Student: Which surface of the target does this binder cover? The target is a Candida protein containing a ribonuclease P/MRP subunit Pop8-like domain, and the design is an 83-residue minibinder.

Target: MTEEITIHNTKLTSNIWYYMNLRIVPQPDIPLTNNNNTNLEESFNKIKIDPSIWKSLILKSMNKLYGLIGESIPFEILSQTTTTTTTTTHDNSIIIKIYKQDYEKFNNGLFSYIFSLNDYYGIDINCYIKIEKSGEFLGLVI

Starting binder: SAELDRLERELDRVLDELEARPSREAIRRVDRTKRRIAEVARRLDSDDATERANRIVYGVLSRRARDGERPQDFLRRMRRAAQ

Folding the sequences together gives this model.
Amino acid sequence: MTEEITIHNTKLTSNIWYYMNLRIVPQPDIPLTNNNNTNLEESFNKIKIDPSIWKSLILKSMNKLYGLIGESIPFEILSQTTTTTTTTTHDNSIIIKIYKQDYEKFNNGLFSYIFSLNDYYGIDINCYIKIEKSGEFLGLVI
Amino acid sequence: SAELDRLERELDRVLDELEARPSREAIRRVDRTKRRIAEVARRLDSDDATERANRIVYGVLSRRARDGERPQDFLRRMRRAAQ
């Protein structure tokens, strides 16, 4: 097949991927009272969030805004260390890979869902998923 | 690309300097080198160049990460040390 005319004027597919660096953050209006808030922040900073829980939270965020259509939008959690080994690593952030054309839906959907980690990790703080960095080049999202 | 190969060596060099003497200027040099890598890849305008650029940055950072540390965690640790 030599007449593929593979060089279409519309090279929209030359880079179809987009990357988002996500972090779970507490809502900003949590009262700073005393040692209790300090203990919760220390626990939060040491949290290790399993990839399956990350997937569930992302799906719920997209479902909340877009329903079942949102849940059908594919994303891939780029493998980081999935086994939590020590107390000093931050596993409260991940990088996902999506189709570039879906970035607006993820931008709108991810932060719209407020959740608590109490049922998962005993941390009773309301949180949301924040997009820390995003872009076409993984190296700049890290 | 010979230009990406040069920038890979430069990224290694500026990361060595950052680890030896953490400073805001060293962080800025790392960030600038990462941006130059992305700009070259954008100019080449191909999936291969984009993938090569990603492998360069990820690989150089991964080699410096501690056990259980991700590339972004290494950078966070270095930014803290540069305070």
């Amino acid at each position: 097949m030599t007449e593929e005319i593979t060089i279409h004027n519309t090279k929209l597919t030359s880079n179809i991927w987009y990357y988002m660096n996500l972090r779970i953050v507490p809502q900003p209006d949590i009262p700073l009272t005393n040692n209790n808030n300090t203990n919760l922040e220390e626990s939060f900073n040491k949290i290790k969030i399993d990839p399956s829980i990350w997937k569930s939270l992302i799906l719920k965020s997209m479902n909340k805004l877009y329903g079942l259509i949102g849940e059908s939008i594919p994303f891939e959690i780029l493998s980081q260390t999935t086994t939590t080994t020590t107390t000093t690593t931050h596993d409260n952030s991940i990088i996902i890979k999506i189709y570039k054309q879906d970035y607006e839906k993820f931008n709108n959907g991810l932060f719209s869902y407020i959740f608590s980690l109490n049922d998962y990790y005993g941390i009773d703080i309301n949180c949301y998923i924040k997009i820390e960095k995003s872009g076409e080049f993984l190296g700049l999202v890290i | 690309s010979a230009e990406l190969d040069r920038l890979e060596r430069e990224l290694d060099r500026v990361l060595d300097e950052l680890e030896a003497r953490p400073s805001r200027e060293a962080i800025r040099r790392v960030d600038r080198t990462k941006r130059r890598i992305a700009e070259v890849a954008r100019r080449l305008d191909s999936d291969d160049a984009t993938e090569r650029a990603n492998r360069i940055v990820y690989g150089v950072l991964s080699r410096r990460a501690r056990d259980g540390e991700r590339p972004q965690d290494f950078l966070r640790r270095m930014r803290r040390a540069a305070q």

Tutor: Mainly a hydrophobic stretch made of target F137, L138, G139, L140 and I142, which meets binder helices 2, 3 and 4. The binder also reaches target S14 and N15, and a polar area around Q80 and S93. All the structures and binding effects we discuss are computed, not measured.

Student: Binder D47, in helix 3, rests against target S14 and hydrogen-bonds to the N15 backbone. What does D47A do?

Tutor: It brings a large predicted gain and becomes the current lead. A47 still touches target S14 and forms a backbone-to-backbone hydrogen bond with T13, although binder K34 loses contact with target L140. A small, uncharged side chain probably lets the two backbones approach each other.

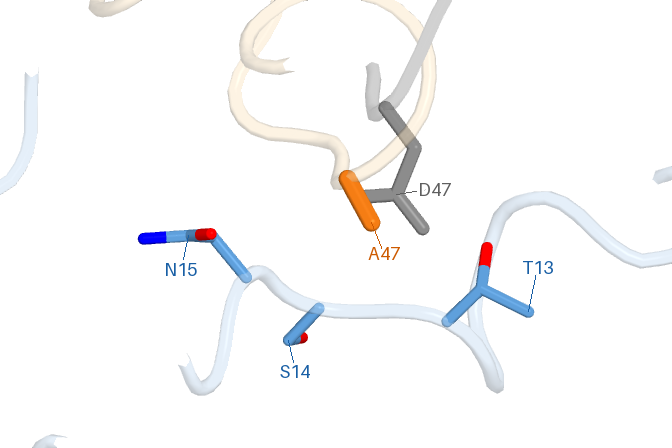
D47A, with the old side chain in gray, the new one in orange, and target T13, S14 and N15 in blue. In every panel, a dashed line is a polar contact in that particular model; the text goes by what most predictions agree on, which may be fewer bonds.

Student: Binder Q72, in helix 4, lies against target I142. How does Q72K fare?

Tutor: It is predicted to weaken binding greatly. No reliable binding arrangement emerges, so there are no new contacts to read. A charge may be costly beside the hydrophobic isoleucine.

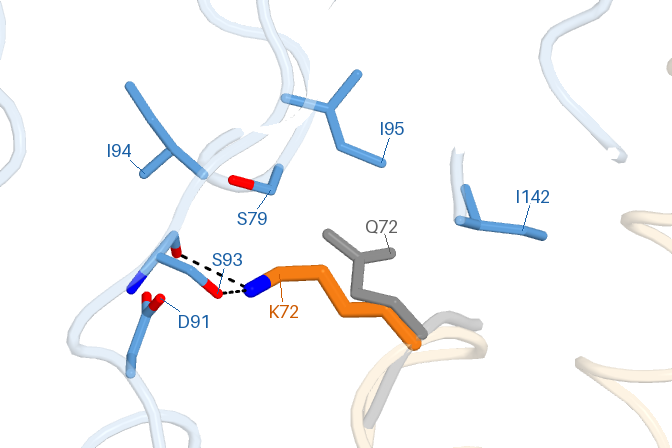
Q72K, shown with target S93, I95 and I142.

Student: Binder N54, in helix 3, touches target L138 and hydrogen-bonds to its backbone. What about N54E?

Tutor: This candidate is a poorer predicted binder. E54 touches target F137 and L138 without the hydrogen bond. Binder D45 gains a backbone hydrogen bond to target T13, but binder A41 and R42 lose target F137, and binder T50 loses target N15. Glutamate lacks asparagine's donor group, which may explain the loss.

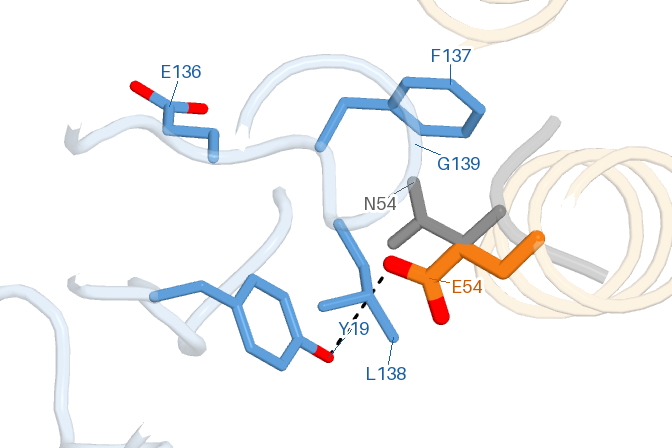
N54E, shown with target F137 and L138.

Student: Suppose N54R comes with A47K, replacing the alanine beside target T13 and S14?

Tutor: The pair is predicted to be harmful. The binder shifts, K47 has no stable contact, and R54 meets target F137 instead of L138. Binder D31 and R42 gain salt bridges to target K133 and E136, but binder K34 nears the like-charged K133, and binder A41, R42 and T50 lose their earlier contacts. Losing the backbone hydrogen bonds may matter, though the blame cannot be divided.

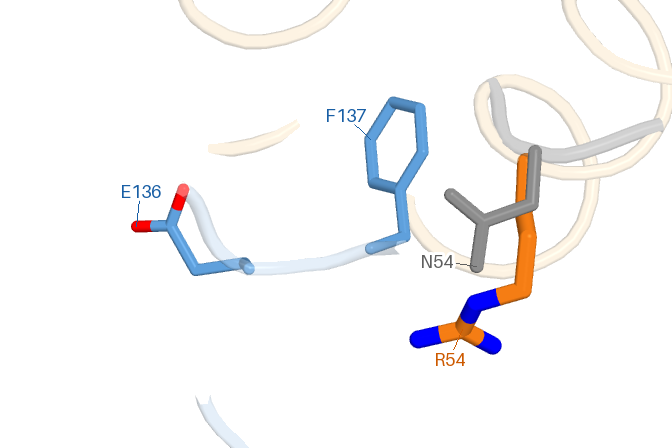
N54R with target E136 and F137, the old binder overlaid on the new pose.

Student: Binder S46, in a loop, only grazes target T13 and N15. What happens with S46V?

Tutor: There is a predicted loss. V46 just brushes target T13, so the contacts explain little. Valine's branching next to the backbone might suit this loop poorly.

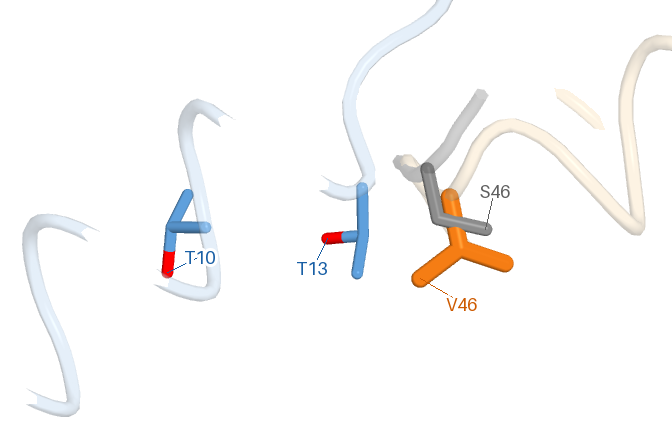
S46V, shown with target T10 and T13.

Student: In another binder loop, D67 hydrogen-bonds to target T84. And D67L?

Tutor: Predicted binding is about the same, so the current lead stays. L67 gives up the bond and lightly touches target T86, suggesting that the bond contributes little.

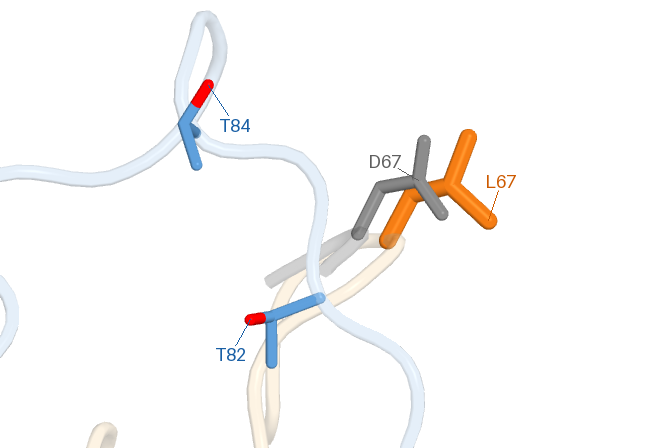
D67L, shown with target T82 and T84.

Student: Binder K34, in helix 2, now hydrogen-bonds to the backbone of target G139. What does K34E do?

Tutor: It is predicted to be harmless, but is not kept. E34 only skims target G139. Binder N54 gains a hydrogen bond to the target E136 backbone, while binder Q72 loses target I142. The positive charge seems dispensable.

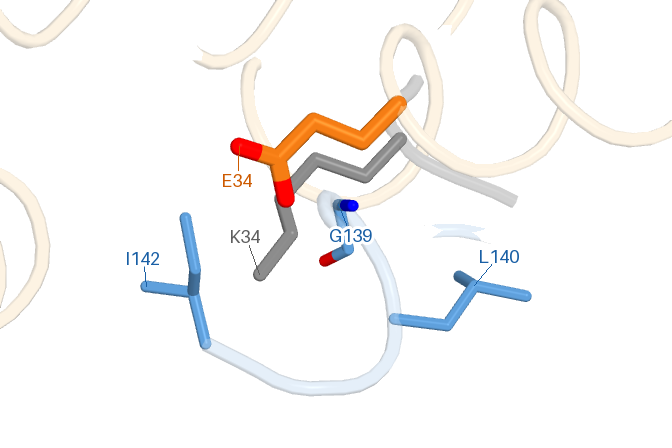
K34E, shown with target G139, L140 and I142.

Student: What about K34V with N54L, replacing the residues bonded to the backbones of target G139 and L138?

Tutor: That is a large predicted loss, with no dependable placement of the binder. Neither new side chain can hydrogen-bond. The earlier candidates make position 54 the likelier cause, but this pair does not isolate it.

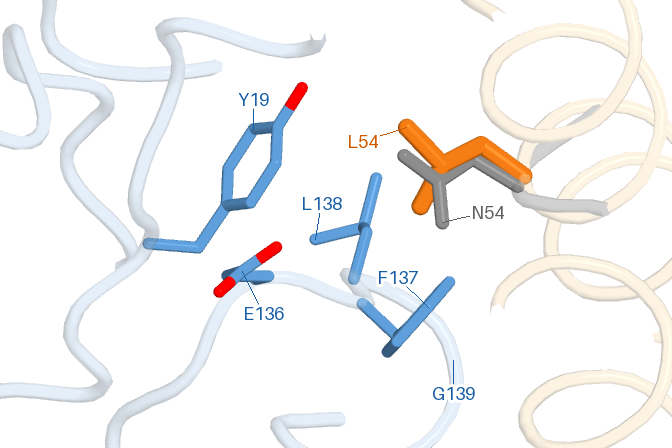
N54L overlaid on the earlier design's pose, with target Y19, E136 and L138.

Student: Back at binder S46, on the fringe of target T13 and N15, how does S46H do?

Tutor: Predicted binding holds level, and serine stays. H46 grazes target L12 and T13. Since a larger residue is tolerated, valine's problem is more plausibly shape than size.

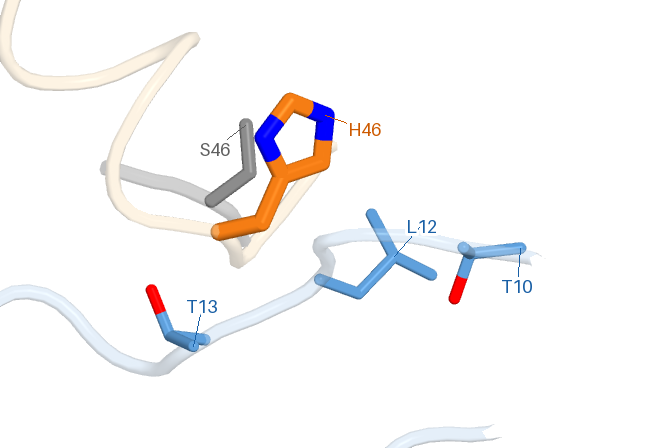
S46H, shown with target T10, L12 and T13.

Student: Binder R42, in helix 2, leans on target F137. What comes of R42K?

Tutor: There is no appreciable predicted change, and arginine remains. K42 also meets target F137, probably because both side chains offer the ring a hydrocarbon stem.

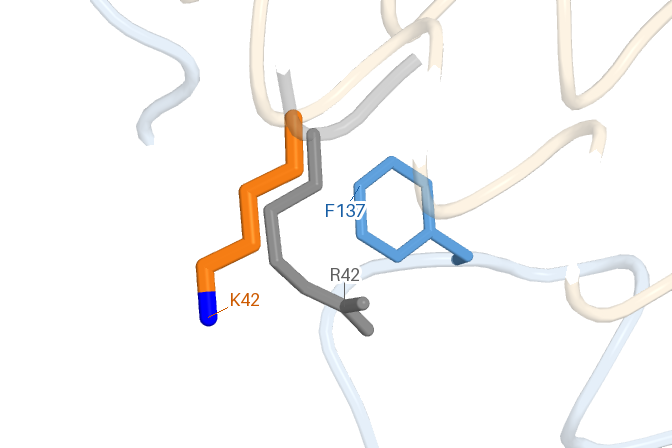
R42K, shown with target F137.

Student: Binder A41, in helix 2, touches target F137. Binder R70, in a loop, touches target Q80 and T81 and hydrogen-bonds to the S93 backbone. What about A41Y with R70H?

Tutor: This is a much poorer predicted binder, without a trustworthy model of the complex. Tyrosine may crowd target F137, histidine may fall short of S93, or both.

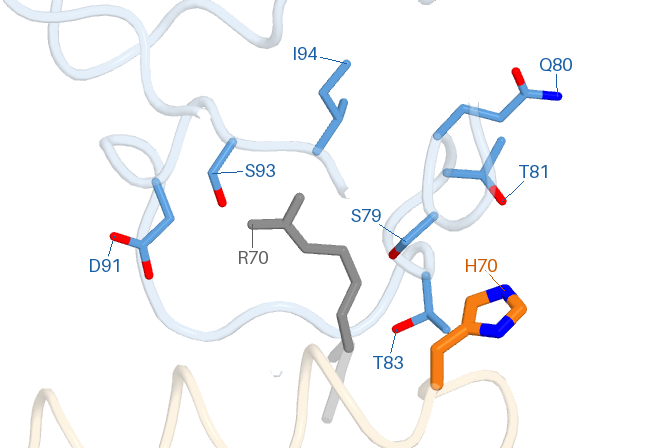
R70H, shown with target Q80, T81 and S93.

Student: Binder L75, in helix 4, now scarcely reaches target I142. And L75I?

Tutor: The substitution is predicted to be neutral and is not adopted. I75 makes the same marginal contact, so the exact shape seems unimportant here.

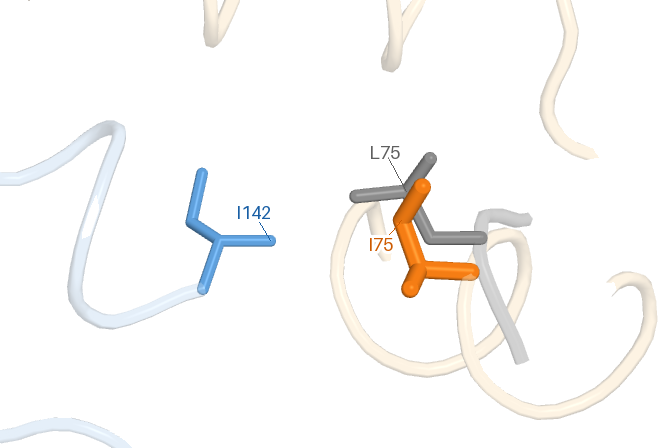
L75I, shown with target I142.

Student: Binder V57, in helix 3, sits against target G139. What does V57Y do?

Tutor: It is predicted to strengthen binding, and joins D47A in the current lead. Y57 spans target F137, L138 and G139. Binder K34 and A53 settle against target G139 and F137 respectively, and binder N54 bonds to the target E136 backbone, though binder Q72 loses target I142. Glycine has no side chain, which probably leaves room for the ring to cover more hydrophobic surface.

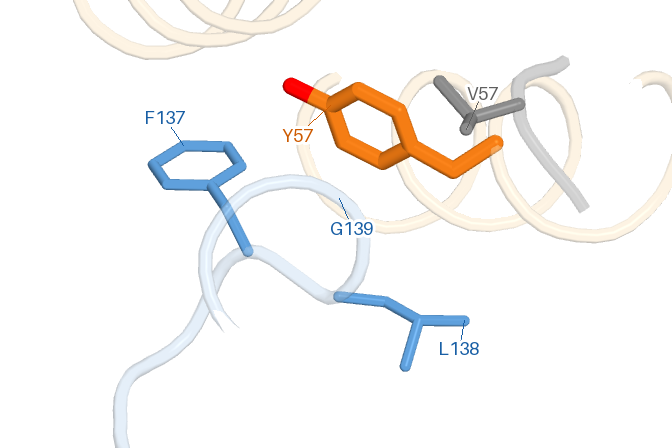
V57Y, shown with target F137, L138 and G139.

Student: Now take A41Y, beside target F137, with R80K, at a helix 4 position lacking any steady target contact.

Tutor: Together they are predicted to be very harmful, and the binder cannot be placed reliably. Both candidates containing A41Y fare badly, which suggests crowding at target F137, although that substitution never appears alone.

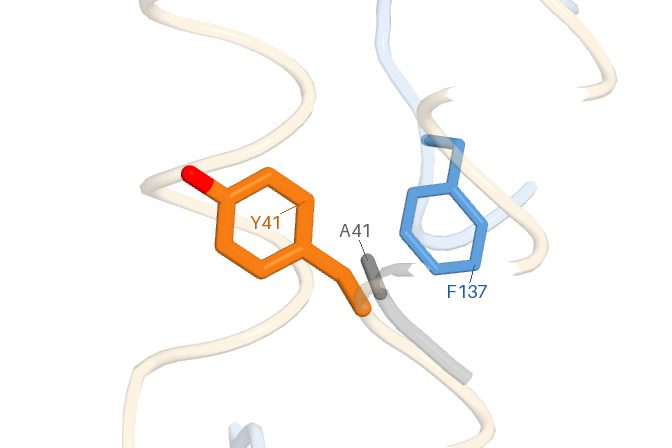
A41Y overlaid on the earlier design's pose, with target F137.

Student: Binder K34 touches and hydrogen-bonds to target G139, while its neighbor R35 brushes target L140. How about K34R with R35D?

Tutor: The predicted loss is large, and no convincing complex forms. Aspartate may destabilize helix 2, or arginine may fit poorly, but there are no contacts to settle it.

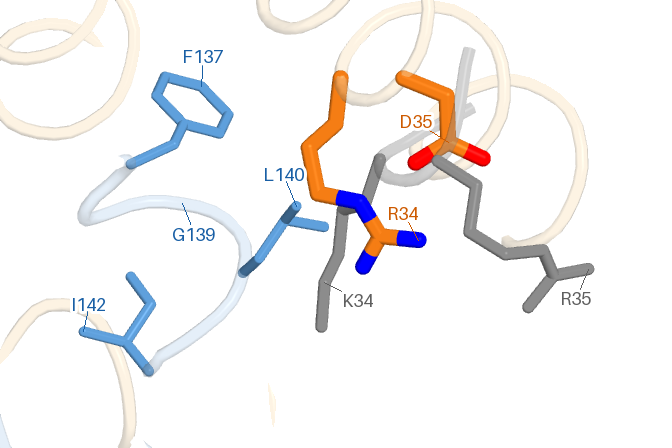
K34R and R35D, shown with target G139 and L140.

Student: Binder A38, in helix 2, nestles against target F137 and L140. Binder D73, in helix 4, lies near the like-charged target D91. What of A38F with D73L?

Tutor: They are predicted to weaken binding sharply, leaving the binder's position uncertain. Removing a repulsion would ordinarily help, so I suspect phenylalanine is too bulky there, though D73L could contribute.

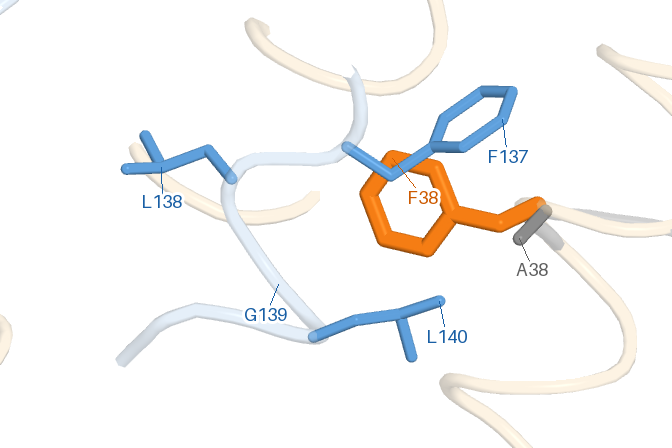
A38F overlaid on the earlier design's pose, with target F137 and L140.

Student: In helix 2, binder A26 has no steady target contact, and K34 bonds to target G139. What do A26L and K34M do?

Tutor: The pair is predicted to be helpful, and both enter the current lead. M34 lies against target G139 without the hydrogen bond, while L26 still has no steady partner. Binder Y58 gains target L78 and binder Q72 regains target I142, while binder N54 loses its packing against target F137 and L138. Methionine may suit this nonpolar surface, or leucine may support the fold, so neither gets sole credit.

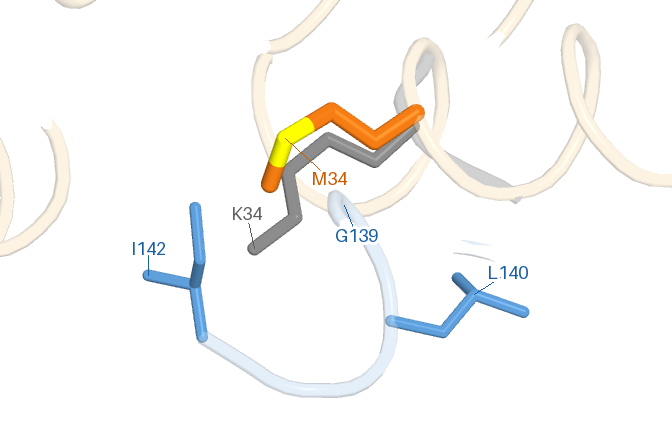
K34M, shown with target G139, L140 and I142.

Student: Binder P71, in helix 4, now just grazes target S79. What about P71I?

Tutor: Predicted binding is essentially unchanged, so proline stays. I71 reaches target L138 and I142, but binder Y58 loses target L78, perhaps an even trade.

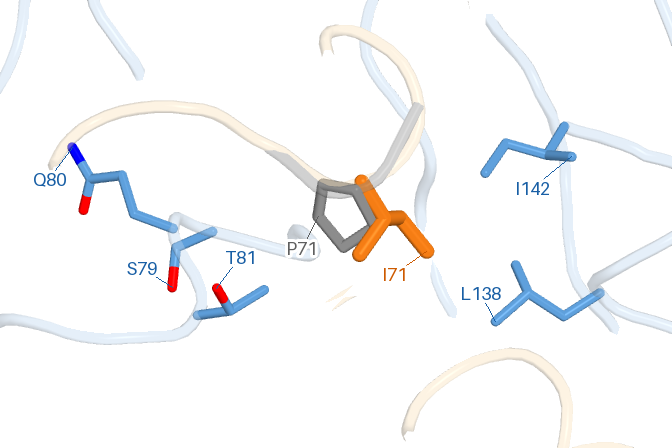
P71I, shown with target S79, L138 and I142.

Student: Binder R42 still rests on target F137. How does R42K fare in this background?

Tutor: Again it is predicted to be harmless and is not carried forward. K42 keeps the contact, consistent with either long side chain serving.

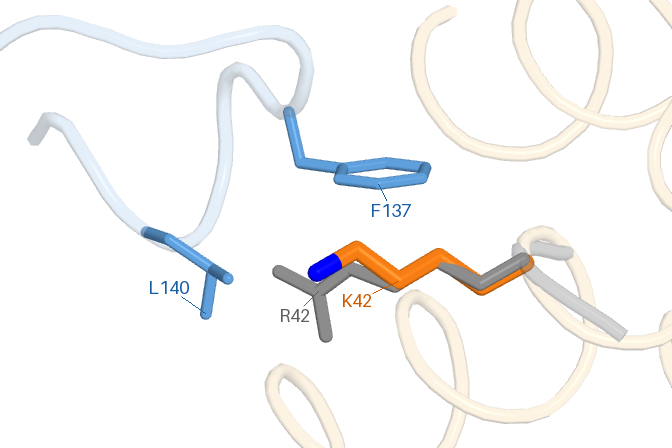
R42K, shown with target F137 and L140.

Student: Which design comes out best overall?

Tutor: The one carrying A26L, K34M, D47A and V57Y. It is a far better predicted binder than the start, with a confidently modelled interface.

Its sequence: SAELDRLERELDRVLDELEARPSRELIRRVDRTMRRIAEVARRLDSADATERANRIYYGVLSRRARDGERPQDFLRRMRRAAQ

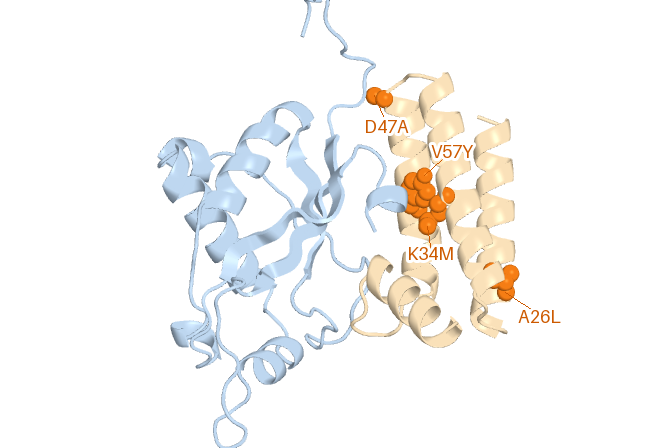
The final complex, with the target in pale blue, the binder in pale orange, and side chains that differ from the start as orange spheres.

Student: So what does this target want from a binder?

Tutor: The predictions favor close, largely nonpolar coverage of target F137 through L140. The binder supplies an aromatic ring at 57, small residues at 38, 41 and 53, and a long side chain at 42. Methionine at 34 is favored in company with leucine at 26.

They also favor hydrogen bonds to the target's backbone: alanine at binder 47 pairs its own backbone with target T13, and asparagine at binder 54 bonds to target E136 and L138. Nearby, binder Y58 covers target L78 and L138, binder R70 bonds to target H90 and S93, and the uncharged binder Q72 meets target I95 and I142.

In the binder, the predictions argue against lysine at 72, valine at 46 and replacing N54. Less certainly, since the evidence comes from pairs, they disfavor large rings at 38 or 41, and K34R with R35D.